Mutating an antibody Fv against an anti-sigma factor antagonist

The target is an anti-sigma factor antagonist from Bacillota: MNVTIESSGNLVIAYLYGEIDHHTAVDIRDKIDNALSFIKPHHLILDFKNVTFMDSSGIGLVMGRYRLLMNFHASLEIRNVTKQTKKLMELAGLGSIAIIKEI

The starting Fv, numbered sequentially along each chain, is: VH: DVQLVESGGGLVQPGGSRKLSCAASGFTFSSRNMHWVRQAPEMGLEWVAYISSDGSKTYYGDTVKGRFTISRDNPKNTLFLQMTSLRSEDTAMYYCAREVTYPRVRISMGFYWGQGTSVTVSS VL: NIMLTQSPSSLAVSAGERVTMSCKSTQSLRLGDTKINFLAWYQQKPGQSPKLLIYWASLRYSGVPDRFTGSGSGTDFTLTINSVQPEDLAVYYCHQYHSLPTFGGGTKLEIK

All structures and outcomes here come from computation, and none has been measured experimentally.

What happens on mutating VH arginine 104 to isoleucine and VH isoleucine 107 to lysine? The variant is predicted to bind far worse than the starting baseline and has no reliable pose. Originally, VH Arg104 lies against target Thr52 and Phe53, while VH Ile107 touches target Asp55, Ser56 and Leu88. Either mutation could be responsible.

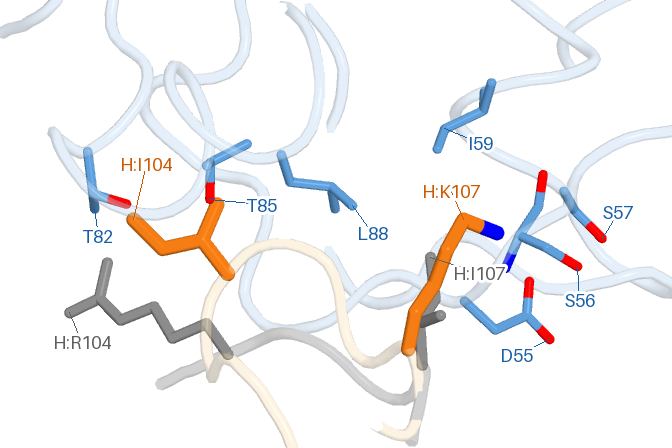
VH arginine 104 to isoleucine and isoleucine 107 to lysine, overlaid on the baseline pose near target Asp55, Ser56 and Leu88, with old side chains gray, new ones orange and target residues blue. In every panel, a dashed line is a polar contact in that particular model; the discussion ignores those that don't recur across predictions.

How does VH isoleucine 107 to arginine fare alone? Predicted binding is far worse, and the complex is uncertain. Although target Asp55 is nearby, the partly hydrophobic site probably accommodates a long, charged side chain poorly.

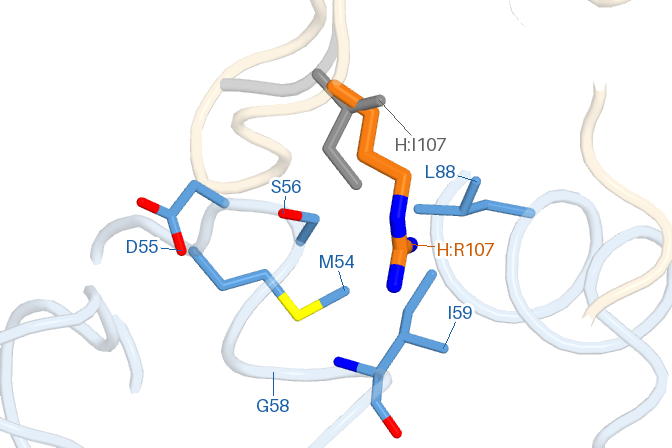
VH isoleucine 107 to arginine, overlaid on the baseline pose near target Asp55, Ile59 and Leu88.

What about VH arginine 106 to isoleucine with VH isoleucine 107 to glycine? This pair is expected to bind much worse and cannot be placed reliably. Isoleucine cannot make VH Arg106's salt bridge to target Glu19, and glycine has no side chain to pack, so both losses may matter.

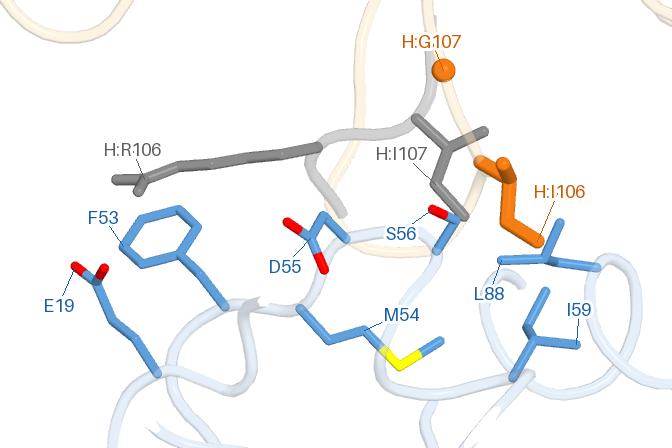
VH arginine 106 to isoleucine and isoleucine 107 to glycine, overlaid on the baseline pose near target Glu19, Phe53 and Asp55.

What follows from VL aspartate 33 to tryptophan and VL lysine 35 to threonine? Modelled binding is far worse, with no dependable pose. Tryptophan gives up VL Asp33's salt bridge to target Arg67, a plausible cost. VL Lys35 forms a backbone hydrogen bond with target Ala92, which threonine could in principle keep, but its effect is not isolated.

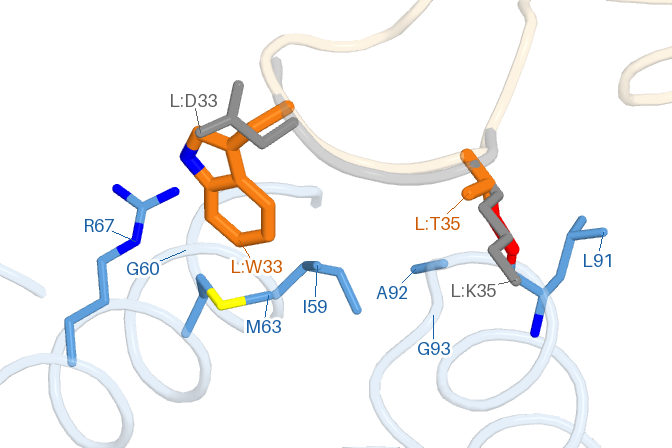
VL aspartate 33 to tryptophan and lysine 35 to threonine, near target Arg67 and Ala92.

How does VH valine 105 to aspartate compare? It is predicted to bind far worse, and its placement is unresolved. The valine rests against target Leu88, a hydrophobic neighbour unlikely to compensate a carboxylate for shedding water.

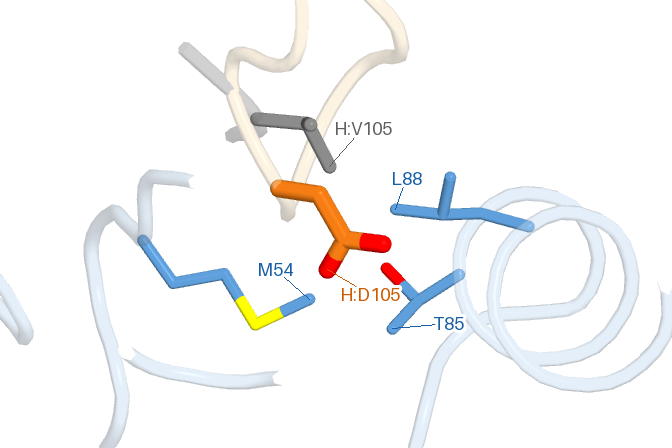
VH valine 105 to aspartate, overlaid on the baseline pose near target Met54, Thr85 and Leu88.

What does VL isoleucine 36 to valine do? The variant is predicted to bind better and becomes the baseline. Valine, one carbon smaller, keeps the packing against target Leu91 and Ala92, while VH Val105 and VH Ile107 ease away from target Leu88. The Fv may settle differently, but the contacts do not explain the gain.

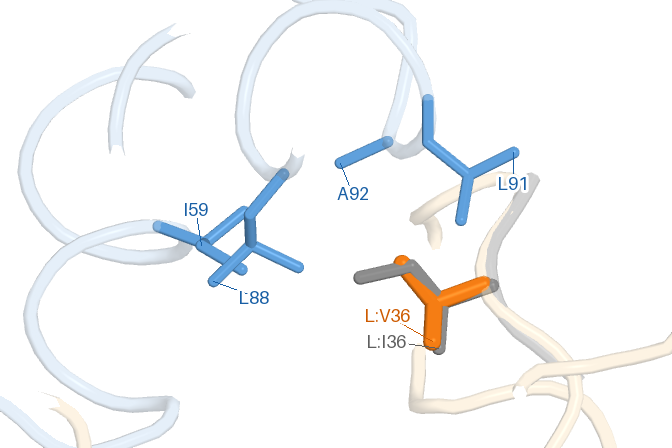
VL isoleucine 36 to valine, near target Leu91 and Ala92.

What comes of VH tyrosine 102 to aspartate? Binding is computed to be much worse, and no trustworthy pose emerges. The tyrosine lies against target Gln84 and Leu88, and a short, charged side chain probably cannot replace its broad aromatic surface.

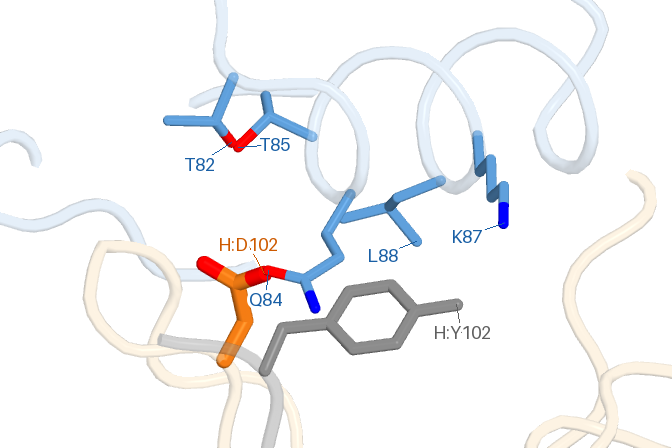
VH tyrosine 102 to aspartate, near target Gln84 and Leu88.

How do VH arginine 104 to lysine and VL threonine 34 to serine fare together? They are predicted to bind far worse, leaving the pose uncertain. In the baseline, VH Arg104 hydrogen bonds to the backbone of target Val51, and VL Thr34 touches target Ala92. Both mutations are conservative, yet losing the guanidinium group, the methyl group or both may be costly.

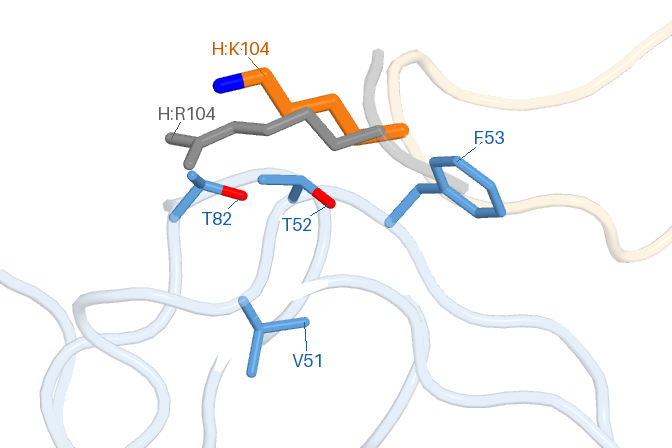
VH arginine 104 to lysine, near target Val51 and Thr52.

What if VH arginine 104 to lysine comes with VL serine 58 to proline? This variant is predicted to bind better, and both mutations enter the baseline. VH Lys104 loses the bond to target Val51 but keeps its contact with target Thr52 and its backbone hydrogen bond with target Met54. VL Pro58 sits against target Leu91, which serine only grazed. That packing may help, though neither mutation is tested alone. Lysine's acceptance here also casts suspicion on VL Ser34 in the previous variant.

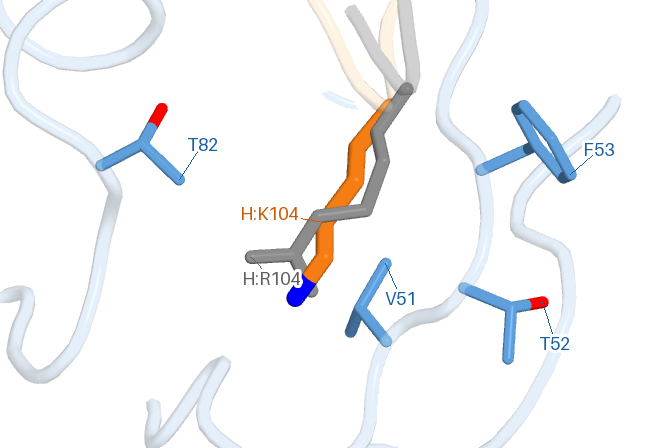
VH arginine 104 to lysine, near target Val51, Thr52 and Phe53.

What results from VH arginine 106 to lysine and VL leucine 31 to lysine? Predicted binding is much worse. VH Lys106 retains the salt bridge to target Glu19 and the contacts with target Phe53 and Met54, but loses target Asp55. VL Lys31 gives up leucine's contact with target Ser56. VH Pro103 also leaves target Gln84, and VL Thr34 leaves target Ala92, suggesting a wider loosening.

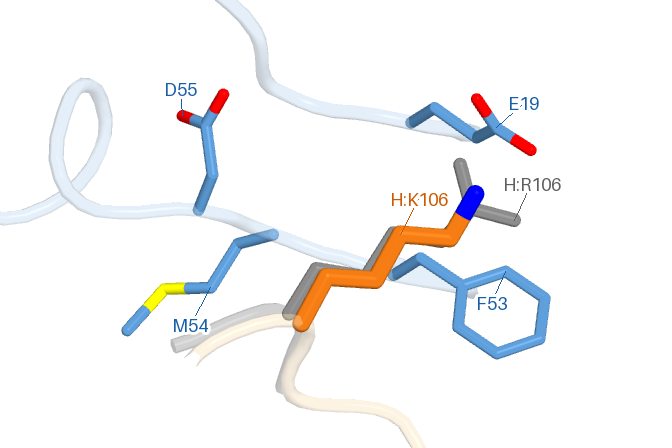
VH arginine 106 to lysine, near target Glu19, Phe53 and Asp55.

And VH lysine 104 to glutamate with VH arginine 106 to asparagine? The pair is expected to bind far worse and lacks a reliable pose. Both original residues make backbone hydrogen bonds with target Met54. Losing the salt bridge to target Glu19 and making the loop more negative may destabilize that pairing.

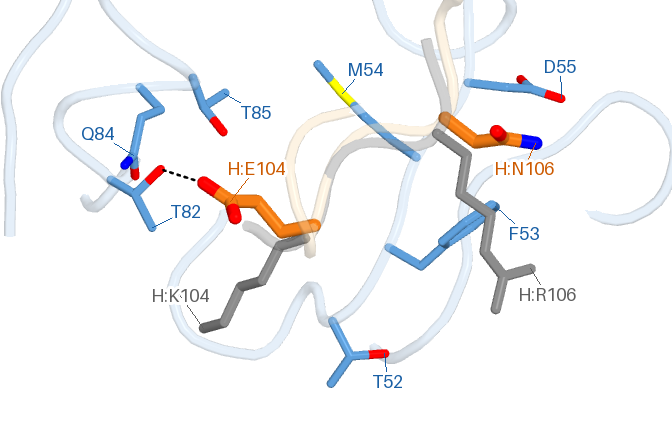
VH lysine 104 to glutamate and arginine 106 to asparagine, near target Thr52, Met54 and Asp55.

What is the effect of VH proline 103 to serine and VH arginine 106 to phenylalanine? Modelled binding is far worse, with the arrangement in doubt. VH Pro103 touches target Gln84 and may stiffen the loop, while phenylalanine cannot pair with the charge of target Glu19. Either loss could contribute.

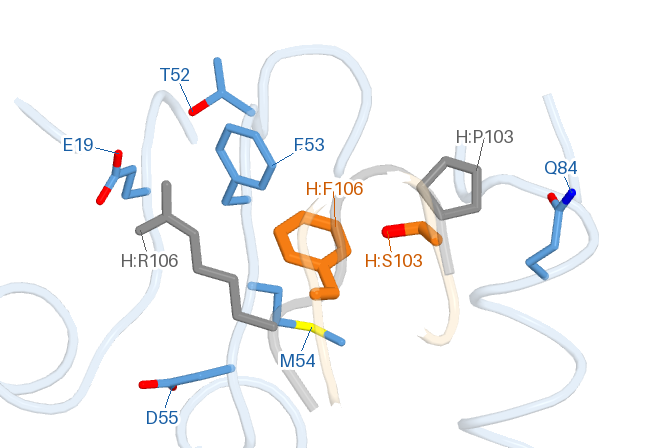
VH proline 103 to serine and arginine 106 to phenylalanine, overlaid on the baseline pose near target Glu19 and Gln84.

How does VH isoleucine 107 to methionine perform? It is predicted to bind worse. Methionine keeps the contacts with target Asp55 and Ser56 and also reaches target Ile59 and Leu88. The contacts do not explain the decline, a reminder that added packing does not guarantee a gain.

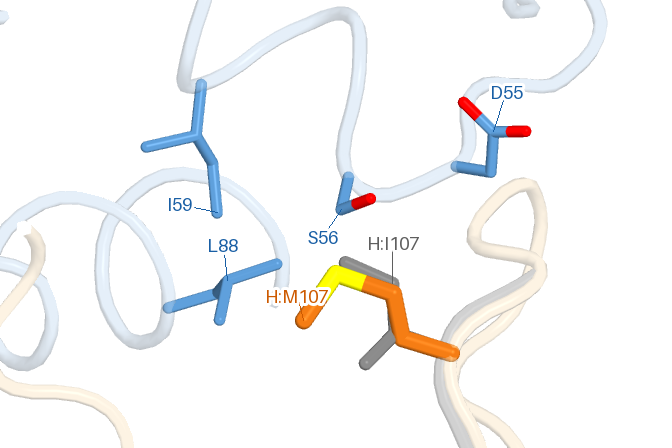
VH isoleucine 107 to methionine, near target Asp55, Ser56, Ile59 and Leu88.

What about VH valine 105 to isoleucine and VL leucine 59 to isoleucine? The prediction is for much worse binding. VH Ile105 presses against target Thr85 and Leu88, which valine only brushes, and VL Ile59 still meets target Lys87 and Leu91. However, VH Tyr102 loses its contact with target Leu88, possibly through crowding.

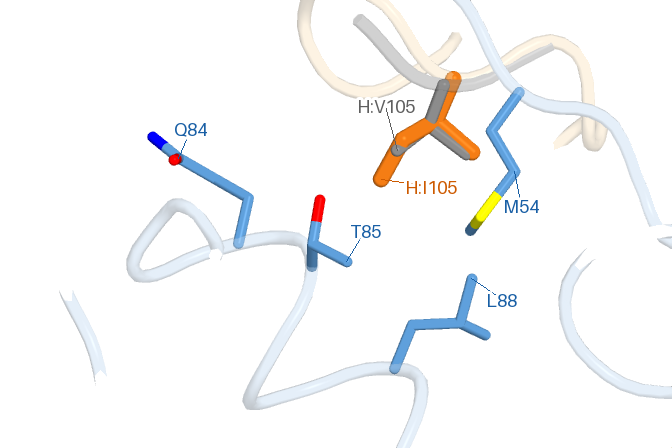
VH valine 105 to isoleucine, near target Thr85 and Leu88.

Where do VL valine 36 to leucine and VL leucine 59 to threonine lead? Predicted binding is about the same, so the baseline stays. VL Leu36 trades target Leu91 for Leu88, VL Thr59 scarcely reaches target Lys87 and Leu91, and VL Pro58 loses target Leu91. Meanwhile, VH Val105 and VH Ile107 regain target Leu88, and VL Lys35 meets target Gly93. Gains and losses seem to cancel.

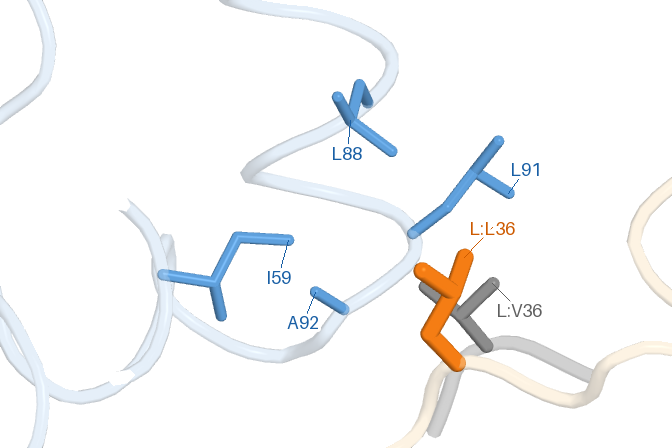
VL valine 36 to leucine, near target Leu88, Leu91 and Ala92.

What if VH threonine 101 to serine accompanies VH isoleucine 107 to methionine? The combination is predicted to bind better and becomes the baseline. VH Met107 again adds contacts with target Ile59 and Leu88. Since methionine alone fares worse, serine makes the difference in this setting, although neither it nor threonine steadily touches the target. It may help the loop accommodate methionine.

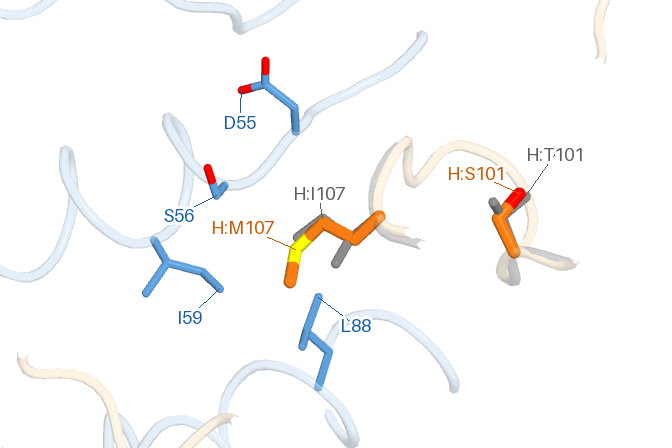
VH threonine 101 to serine and isoleucine 107 to methionine, with target Ile59 and Leu88.

What happens with VL leucine 31 to proline and VL leucine 59 to proline? The variant is predicted to bind far worse and has no convincing pose. VL Leu31 touches target Ser56, and VL Leu59 lies against target Lys87 and Leu91. Proline has less reach and restricts the backbone, which could disturb either loop.

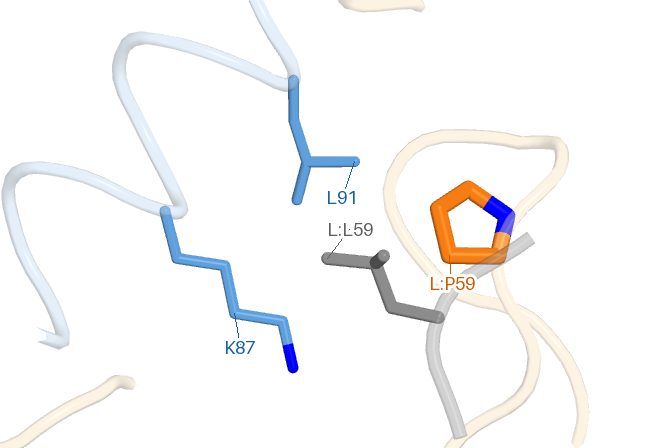
VL leucine 59 to proline, near target Lys87 and Leu91.

The best design carries VH Ser101, Lys104 and Met107 with VL Val36 and Pro58, and is predicted to bind far better than the start, in a confidently modelled complex: VH: DVQLVESGGGLVQPGGSRKLSCAASGFTFSSRNMHWVRQAPEMGLEWVAYISSDGSKTYYGDTVKGRFTISRDNPKNTLFLQMTSLRSEDTAMYYCAREVSYPKVRMSMGFYWGQGTSVTVSS VL: NIMLTQSPSSLAVSAGERVTMSCKSTQSLRLGDTKVNFLAWYQQKPGQSPKLLIYWAPLRYSGVPDRFTGSGSGTDFTLTINSVQPEDLAVYYCHQYHSLPTFGGGTKLEIK

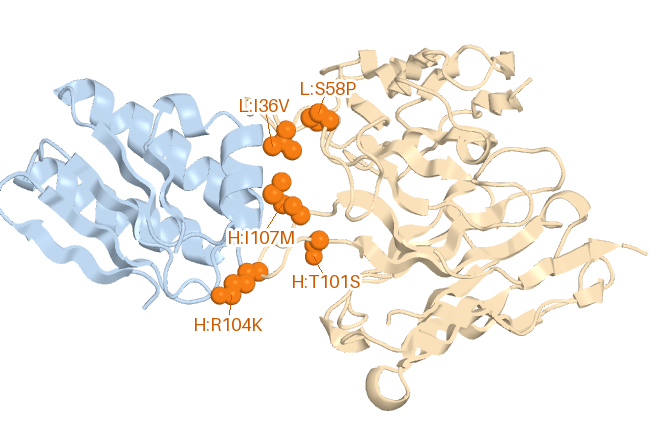
The whole final complex, with the target pale blue, the binder pale orange and side chains that differ from the start as orange spheres.

Overall, the predictions favor covering the target's hydrophobic Leu88, Leu91 and Ala92 with aromatic VH Tyr102 and VL Trp56 and nonpolar VL Val36, Pro58 and Leu59. VH Met107 extends the coverage at target Ile59, but is favored only alongside VH Ser101. VH Pro103, VL Leu31 and VL Thr34 supply further packing.

The favored polar anchors are salt bridges from VH Arg106 to target Glu19 and from VL Asp33 to target Arg67. Backbone hydrogen bonds join VH Lys104 and Arg106 to target Met54, and VL Lys35 to target Ala92. The predictions disfavor aspartate at VH 102 or 105 and positive charge at VH 107. Less certainly, because those mutations come in pairs, they disfavor removing either salt bridge, losing the positive charge at VH 104, enlarging VH Val105, or replacing VL Leu31 or Thr34.